# A nanobody against ribosome-binding factor A

The chemical problem on this face of ribosome-binding factor A, from Aquificaceae, is its mixed character. A binder has to cover an apolar patch of valines, leucine and proline while accommodating the arginine and glutamates on neighbouring helices.

The target sequence: MSRKRERLSEQIREIIAGFVVENAPPDVGVVSITRVDLTKDGSMARVYFTVLPEENAKRVKEFLEENKKALISRIRKLRIKTIPHLEFEEDKELKIMEKLWGEDGKV

The starting nanobody: QVQLVESGGGLVQAGGSLRLSCAASGFTDSYAAMAWYRQAPGKEREWVAAIYLRVPVTKYADSVKGRFTISRDNAKNTVYLQMNSLKPEDTAVYYCYVIDRGEYWGQGTQVTVSA

Residues are numbered sequentially along each chain, not by an antibody scheme. Every structure and outcome here is computed, and none has been measured. Each mutation is in the nanobody, and each mutant is compared with the baseline, the best design up to that point.

## Tyrosine 31 to arginine, isoleucine 51 to arginine, isoleucine 99 to leucine

This mutant is predicted to destabilize the complex severely, leaving no reliable pose. In the baseline, Tyr31 of CDR1 lies against the target's helical Ala17, Gly18 and Val21. Ile51 grazes target Val30, and Ile99 rests on target Ser32, Thr34 and Thr50. Two new charges beside apolar surface are a plausible cause, but the mutations cannot be separated.

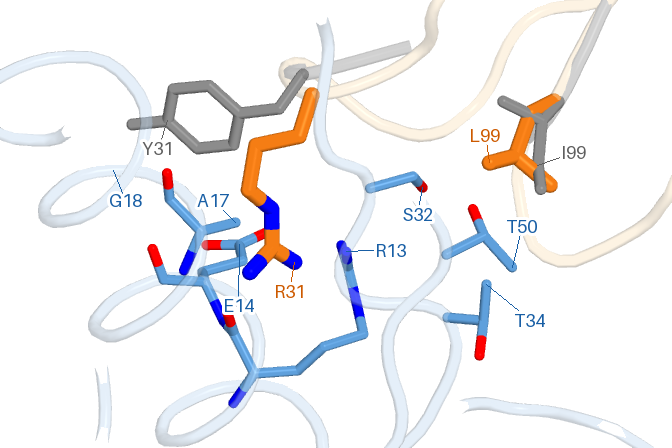
Tyrosine 31 to arginine and isoleucine 99 to leucine, overlaid on the baseline pose, with old side chains gray, new ones orange and target residues, including Ala17 and Thr34, blue. Each close-up shows one of several predicted models, with close polar atoms joined by dashes; some don't hold up in repeat predictions, and the text doesn't count them.

## Tyrosine 31 to glutamate, isoleucine 99 to tyrosine, glutamate 103 to leucine

Computed binding goes down sharply, and the nanobody finds no convincing placement. A carboxylate would be poorly solvated where Tyr31 covers the helix, and a tyrosine at 99 may crowd the target's strands. Glu103, which leans on target Leu94, changes too, so no single culprit emerges.

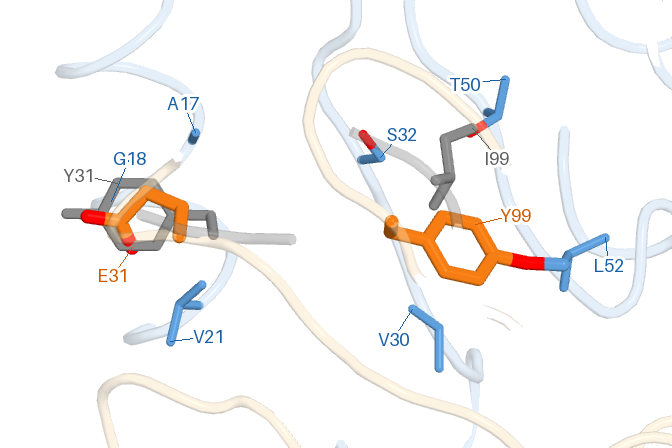
Isoleucine 99 to tyrosine and tyrosine 31 to glutamate, with target Ala17, Val21, Ser32 and Thr50.

## Aspartate 29 to leucine

This mutation alone brings a large drop in predicted binding. Asp29 in CDR1 forms a salt bridge with target Arg13, which leucine cannot do. The model no longer settles on a pose, suggesting that the ion pair helps anchor the loop.

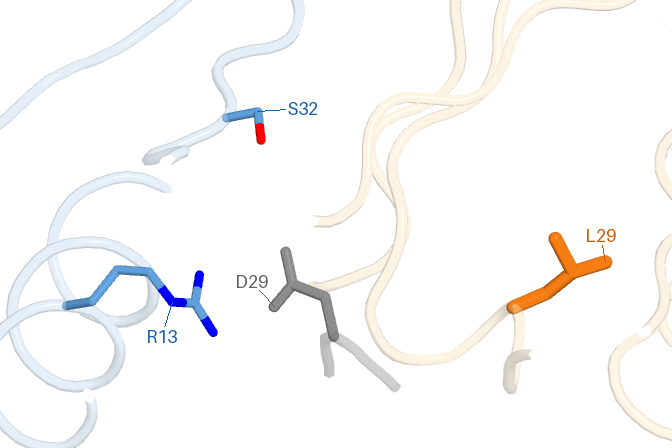
Aspartate 29 to leucine, overlaid on the baseline pose, with target Arg13 and Ser32.

## Tyrosine 52 to tryptophan

The complex is predicted to be far less stable, with no dependable geometry. Tyr52 in CDR2 nestles among the target's Val21, Val30 and Val31 and hydrogen-bonds to the backbone of that last valine. The larger indole probably cannot reproduce both the fit and the bond.

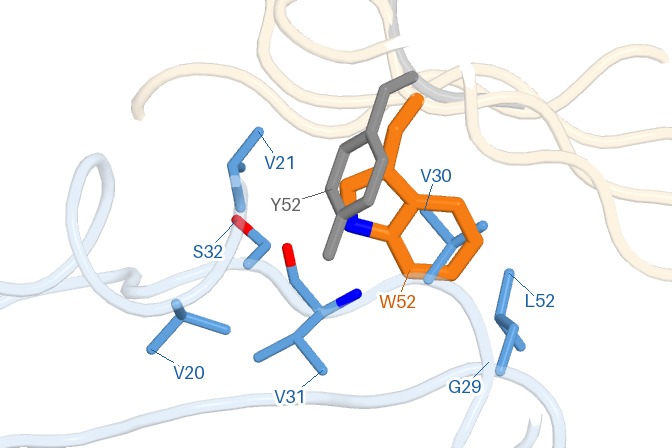
Tyrosine 52 to tryptophan, overlaid on the baseline pose, with target Val21, Val30 and Val31.

## Lysine 59 to isoleucine

Computed binding goes up, and this mutant becomes the baseline. Lys59 in CDR2 hydrogen-bonds to the backbone of target Asp27 and touches target Gly29 and Pro53, whereas isoleucine keeps only the glycine contact. The contacts do not explain the gain, though removing a charge from a largely apolar spot may help.

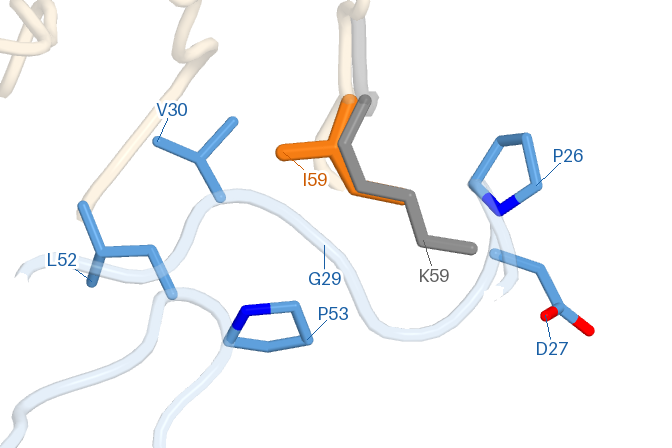
Lysine 59 to isoleucine, with target Asp27, Gly29 and Pro53.

## Alanine 33 to tyrosine, valine 57 to leucine, isoleucine 59 to leucine

Together these are predicted to destabilize the complex greatly, and no trustworthy pose remains. Ala33 just reaches target Val30 and Ser32, Val57 sits on target Pro26, and Ile59 meets target Gly29. Added bulk at 33 and 57 could hold the surfaces apart, although the altered branching at 59 may also matter.

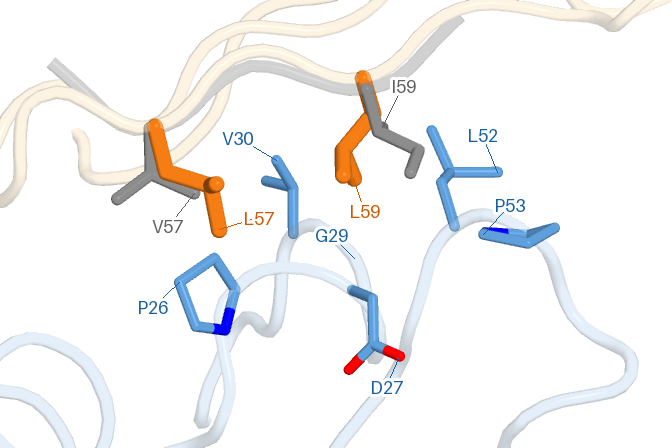
Isoleucine 59 to leucine and valine 57 to leucine, overlaid on the baseline pose, with target Pro26 and Gly29.

## Valine 57 to leucine, isoleucine 59 to aspartate, arginine 101 to histidine

Predicted binding falls steeply, and the docking becomes uncertain. Besides enlarging the side chain on target Pro26, this mutant puts an acid near target Gly29 and removes the salt bridge from Arg101 in CDR3 to target Glu10. Any of these could contribute.

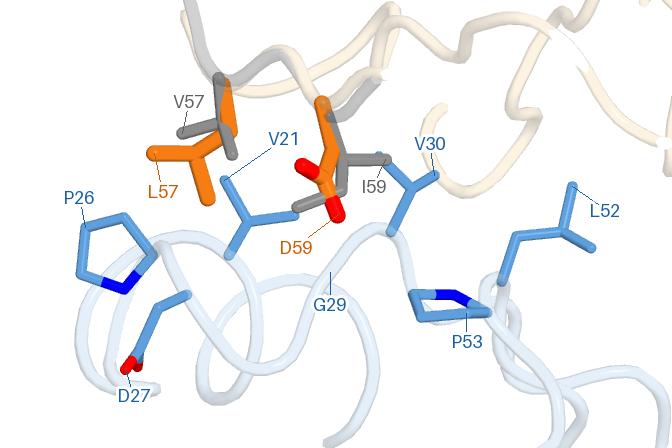
Isoleucine 59 to aspartate and valine 57 to leucine, overlaid on the baseline pose, with target Pro26, Asp27 and Gly29.

## Valine 55 to proline, isoleucine 59 to lysine, glutamate 103 to alanine

The combination is predicted to be strongly destabilizing and yields no clear pose. Val55 covers target Val21, and proline may distort CDR2 there. The charge also returns at 59, and the side chain against target Leu94 shortens, so the cause is unresolved.

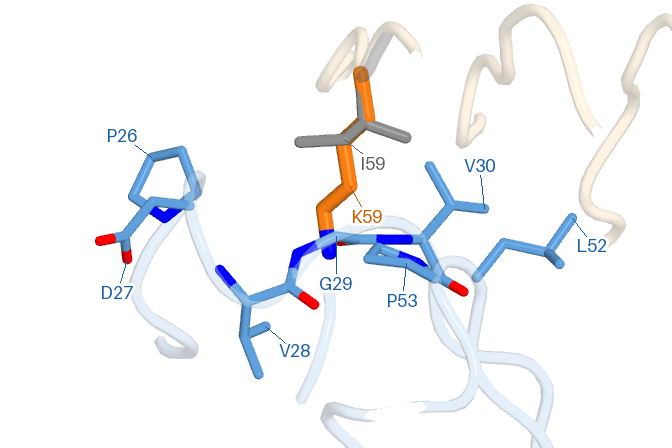
Isoleucine 59 to lysine, overlaid on the baseline pose, with target Asp27, Gly29 and Pro53.

## Alanine 35 to serine

Serine is predicted to stabilize the complex and joins Ile59 in the baseline. Like alanine, it only brushes target Leu52, so the local contacts offer no explanation. Elsewhere, Ile99 leaves target Ser32, and Arg101 is no longer close to target Arg13. Relief of that charge repulsion may account for the gain.

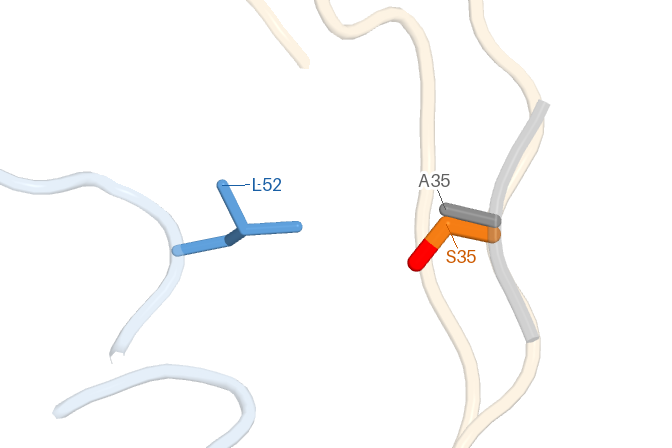
Alanine 35 to serine, with target Leu52.

## Serine 30 to glycine, tyrosine 31 to phenylalanine, tyrosine 97 to aspartate

Computed binding goes down a long way, with no well-defined complex. Ser30 has no persistent target contact, but glycine could loosen CDR1. Phenylalanine drops the hydroxyl from the ring on the target helix, and aspartate replaces a ring that skims target Leu94. Their separate effects are unknown.

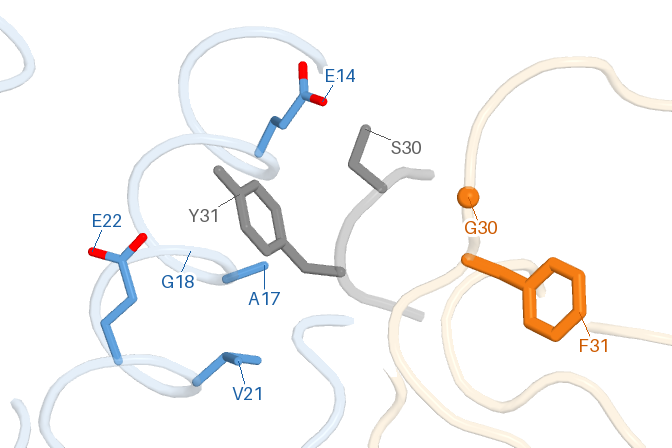
Tyrosine 31 to phenylalanine and serine 30 to glycine, overlaid on the baseline pose, with target Ala17, Gly18 and Val21.

## Isoleucine 59 to lysine

On its own, this reversion is predicted to destabilize the complex greatly, and the pose becomes unreliable. Ile59 by now touches target Gly29, Val30 and Pro53, an unwelcoming setting for an ammonium group. The starting design does dock with lysine here, so the size of the penalty may depend on Ser35.

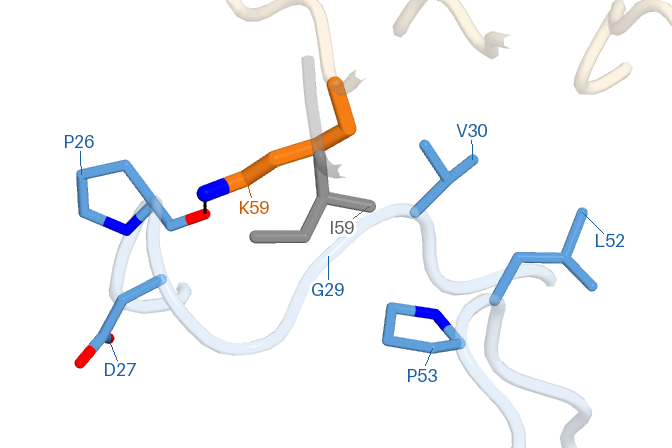
Isoleucine 59 to lysine, with target Gly29, Val30 and Pro53.

## Isoleucine 59 to valine, arginine 101 to histidine, glutamate 103 to alanine

Computed binding goes up, and all three mutations pass into the baseline. Val59 keeps the isoleucine's contacts and adds target Leu52. His101 still lies against target Glu10, with a hydrogen bond replacing the salt bridge. Ala103 only grazes target Leu94 and Lys106, while Tyr97 now rests on target Glu98 and hydrogen-bonds to it.

No one mutation can take the credit. His101 and Ala103 each appeared in a much poorer mutant earlier, which shows how little a combined result says about its parts.

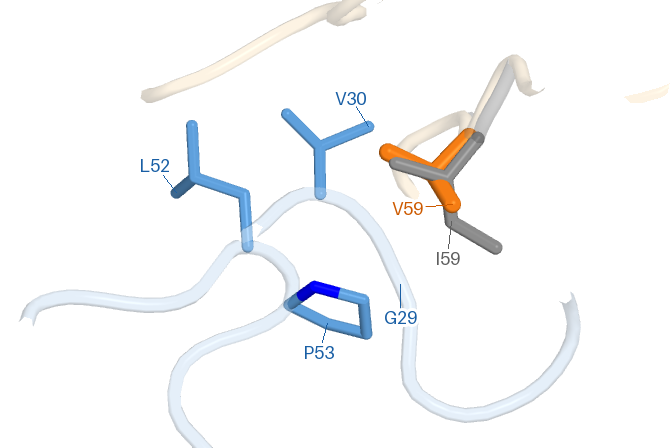
Isoleucine 59 to valine, with target Gly29, Val30, Leu52 and Pro53.

## Valine 55 to isoleucine

Predicted binding is essentially unchanged, so the baseline keeps valine. Both side chains lie on target Val21, and the extra carbon apparently finds nothing more to cover.

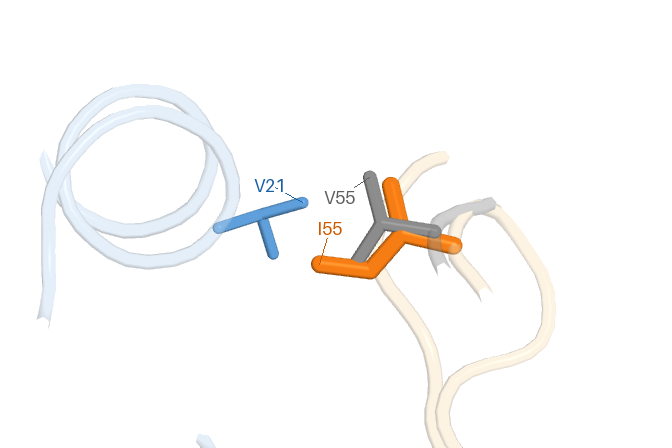
Valine 55 to isoleucine, with target Val21.

## Tyrosine 104 to aspartate

Aspartate is predicted to destabilize the complex and is not kept. Tyr104 makes only glancing contact with target Lys106, and Asp104 has no lasting partner. The pose shifts: Ile99 regains target Ser32, but Tyr97 loses its hold on target Glu98, and His101 its hydrogen bond to target Glu10. The ring may therefore act indirectly, by positioning CDR3.

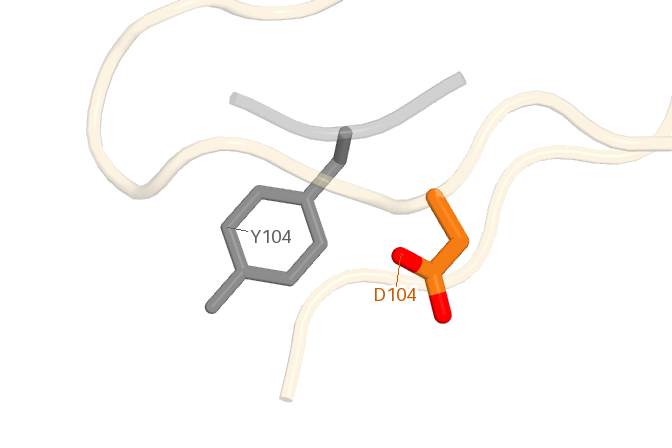
Tyrosine 104 to aspartate, with the old binder overlaid on the new pose and no target residue near enough to draw.

## Isoleucine 51 to alanine

Computed binding holds about level, and the baseline stands. Either residue at this CDR2 position only skirts target Val30, so the larger side chain seems to add little to the interface.

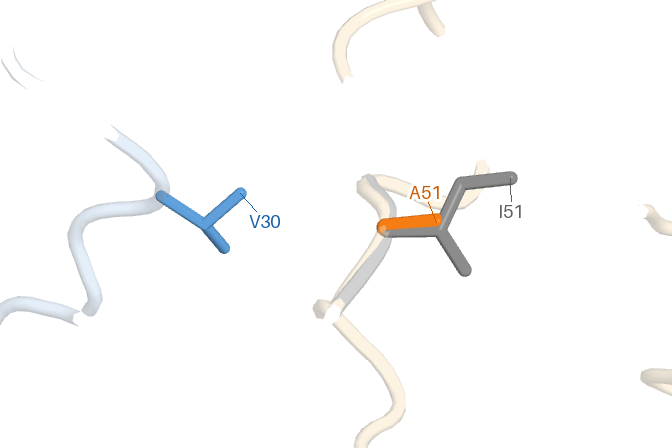
Isoleucine 51 to alanine, with target Val30.

## Tyrosine 31 to leucine

Predicted binding drops heavily, and no credible pose survives. Tyr31 spreads over target Ala17, Gly18 and Val21, where the glycine leaves room for a flat ring. Leucine's result suggests that hydrophobicity alone is insufficient. Phenylalanine was tried only alongside other mutations, so the hydroxyl's role remains open.

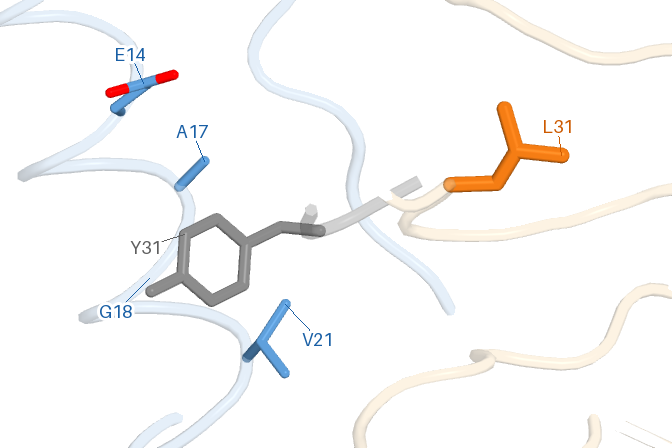
Tyrosine 31 to leucine, overlaid on the baseline pose, with target Ala17, Gly18 and Val21.

## What this target asks of a binder

The best design carries Ser35, Val59, His101 and Ala103. It has a confidently modelled interface and is predicted to bind far better than the starting nanobody.

Its sequence: QVQLVESGGGLVQAGGSLRLSCAASGFTDSYAAMSWYRQAPGKEREWVAAIYLRVPVTVYADSVKGRFTISRDNAKNTVYLQMNSLKPEDTAVYYCYVIDHGAYWGQGTQVTVSA

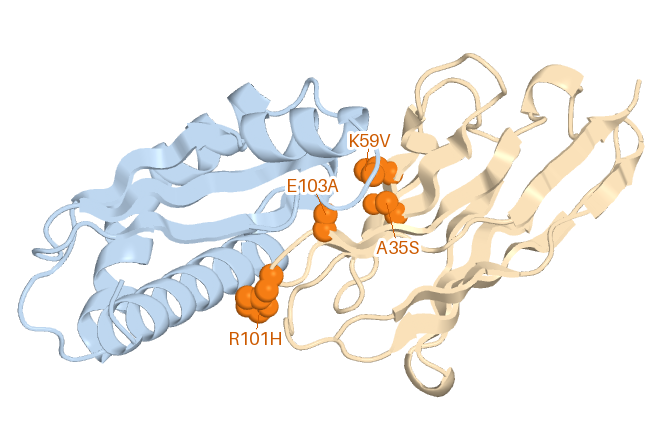
The final complex, with the target pale blue, the nanobody pale orange and side chains that differ from the start as orange spheres.

The predictions favor keeping three nanobody anchors: Asp29 paired with target Arg13, Tyr31 against the helix at target Gly18, and Tyr52 among the target's valines with its backbone hydrogen bond. Beside these, they favor compact, branched apolar side chains, with valine or isoleucine at 55 and 59. Val57 on target Pro26 and framework Trp47 on target Leu52 and Pro53 extend this patch, and serine is preferred to alanine at 35.

In CDR3, the favored arrangement has Tyr97 and His101 hydrogen-bonded to target Glu98 and Glu10, Ile99 on target Thr34 and Leu94, and Tyr104 retained. Framework Gln39 and Arg45 meet target Trp101, and Trp105 meets target Glu98, although these contacts go untested.

The predictions argue against a charge at 59, a larger ring at 52, leucine at 29 or 31, and aspartate at 104.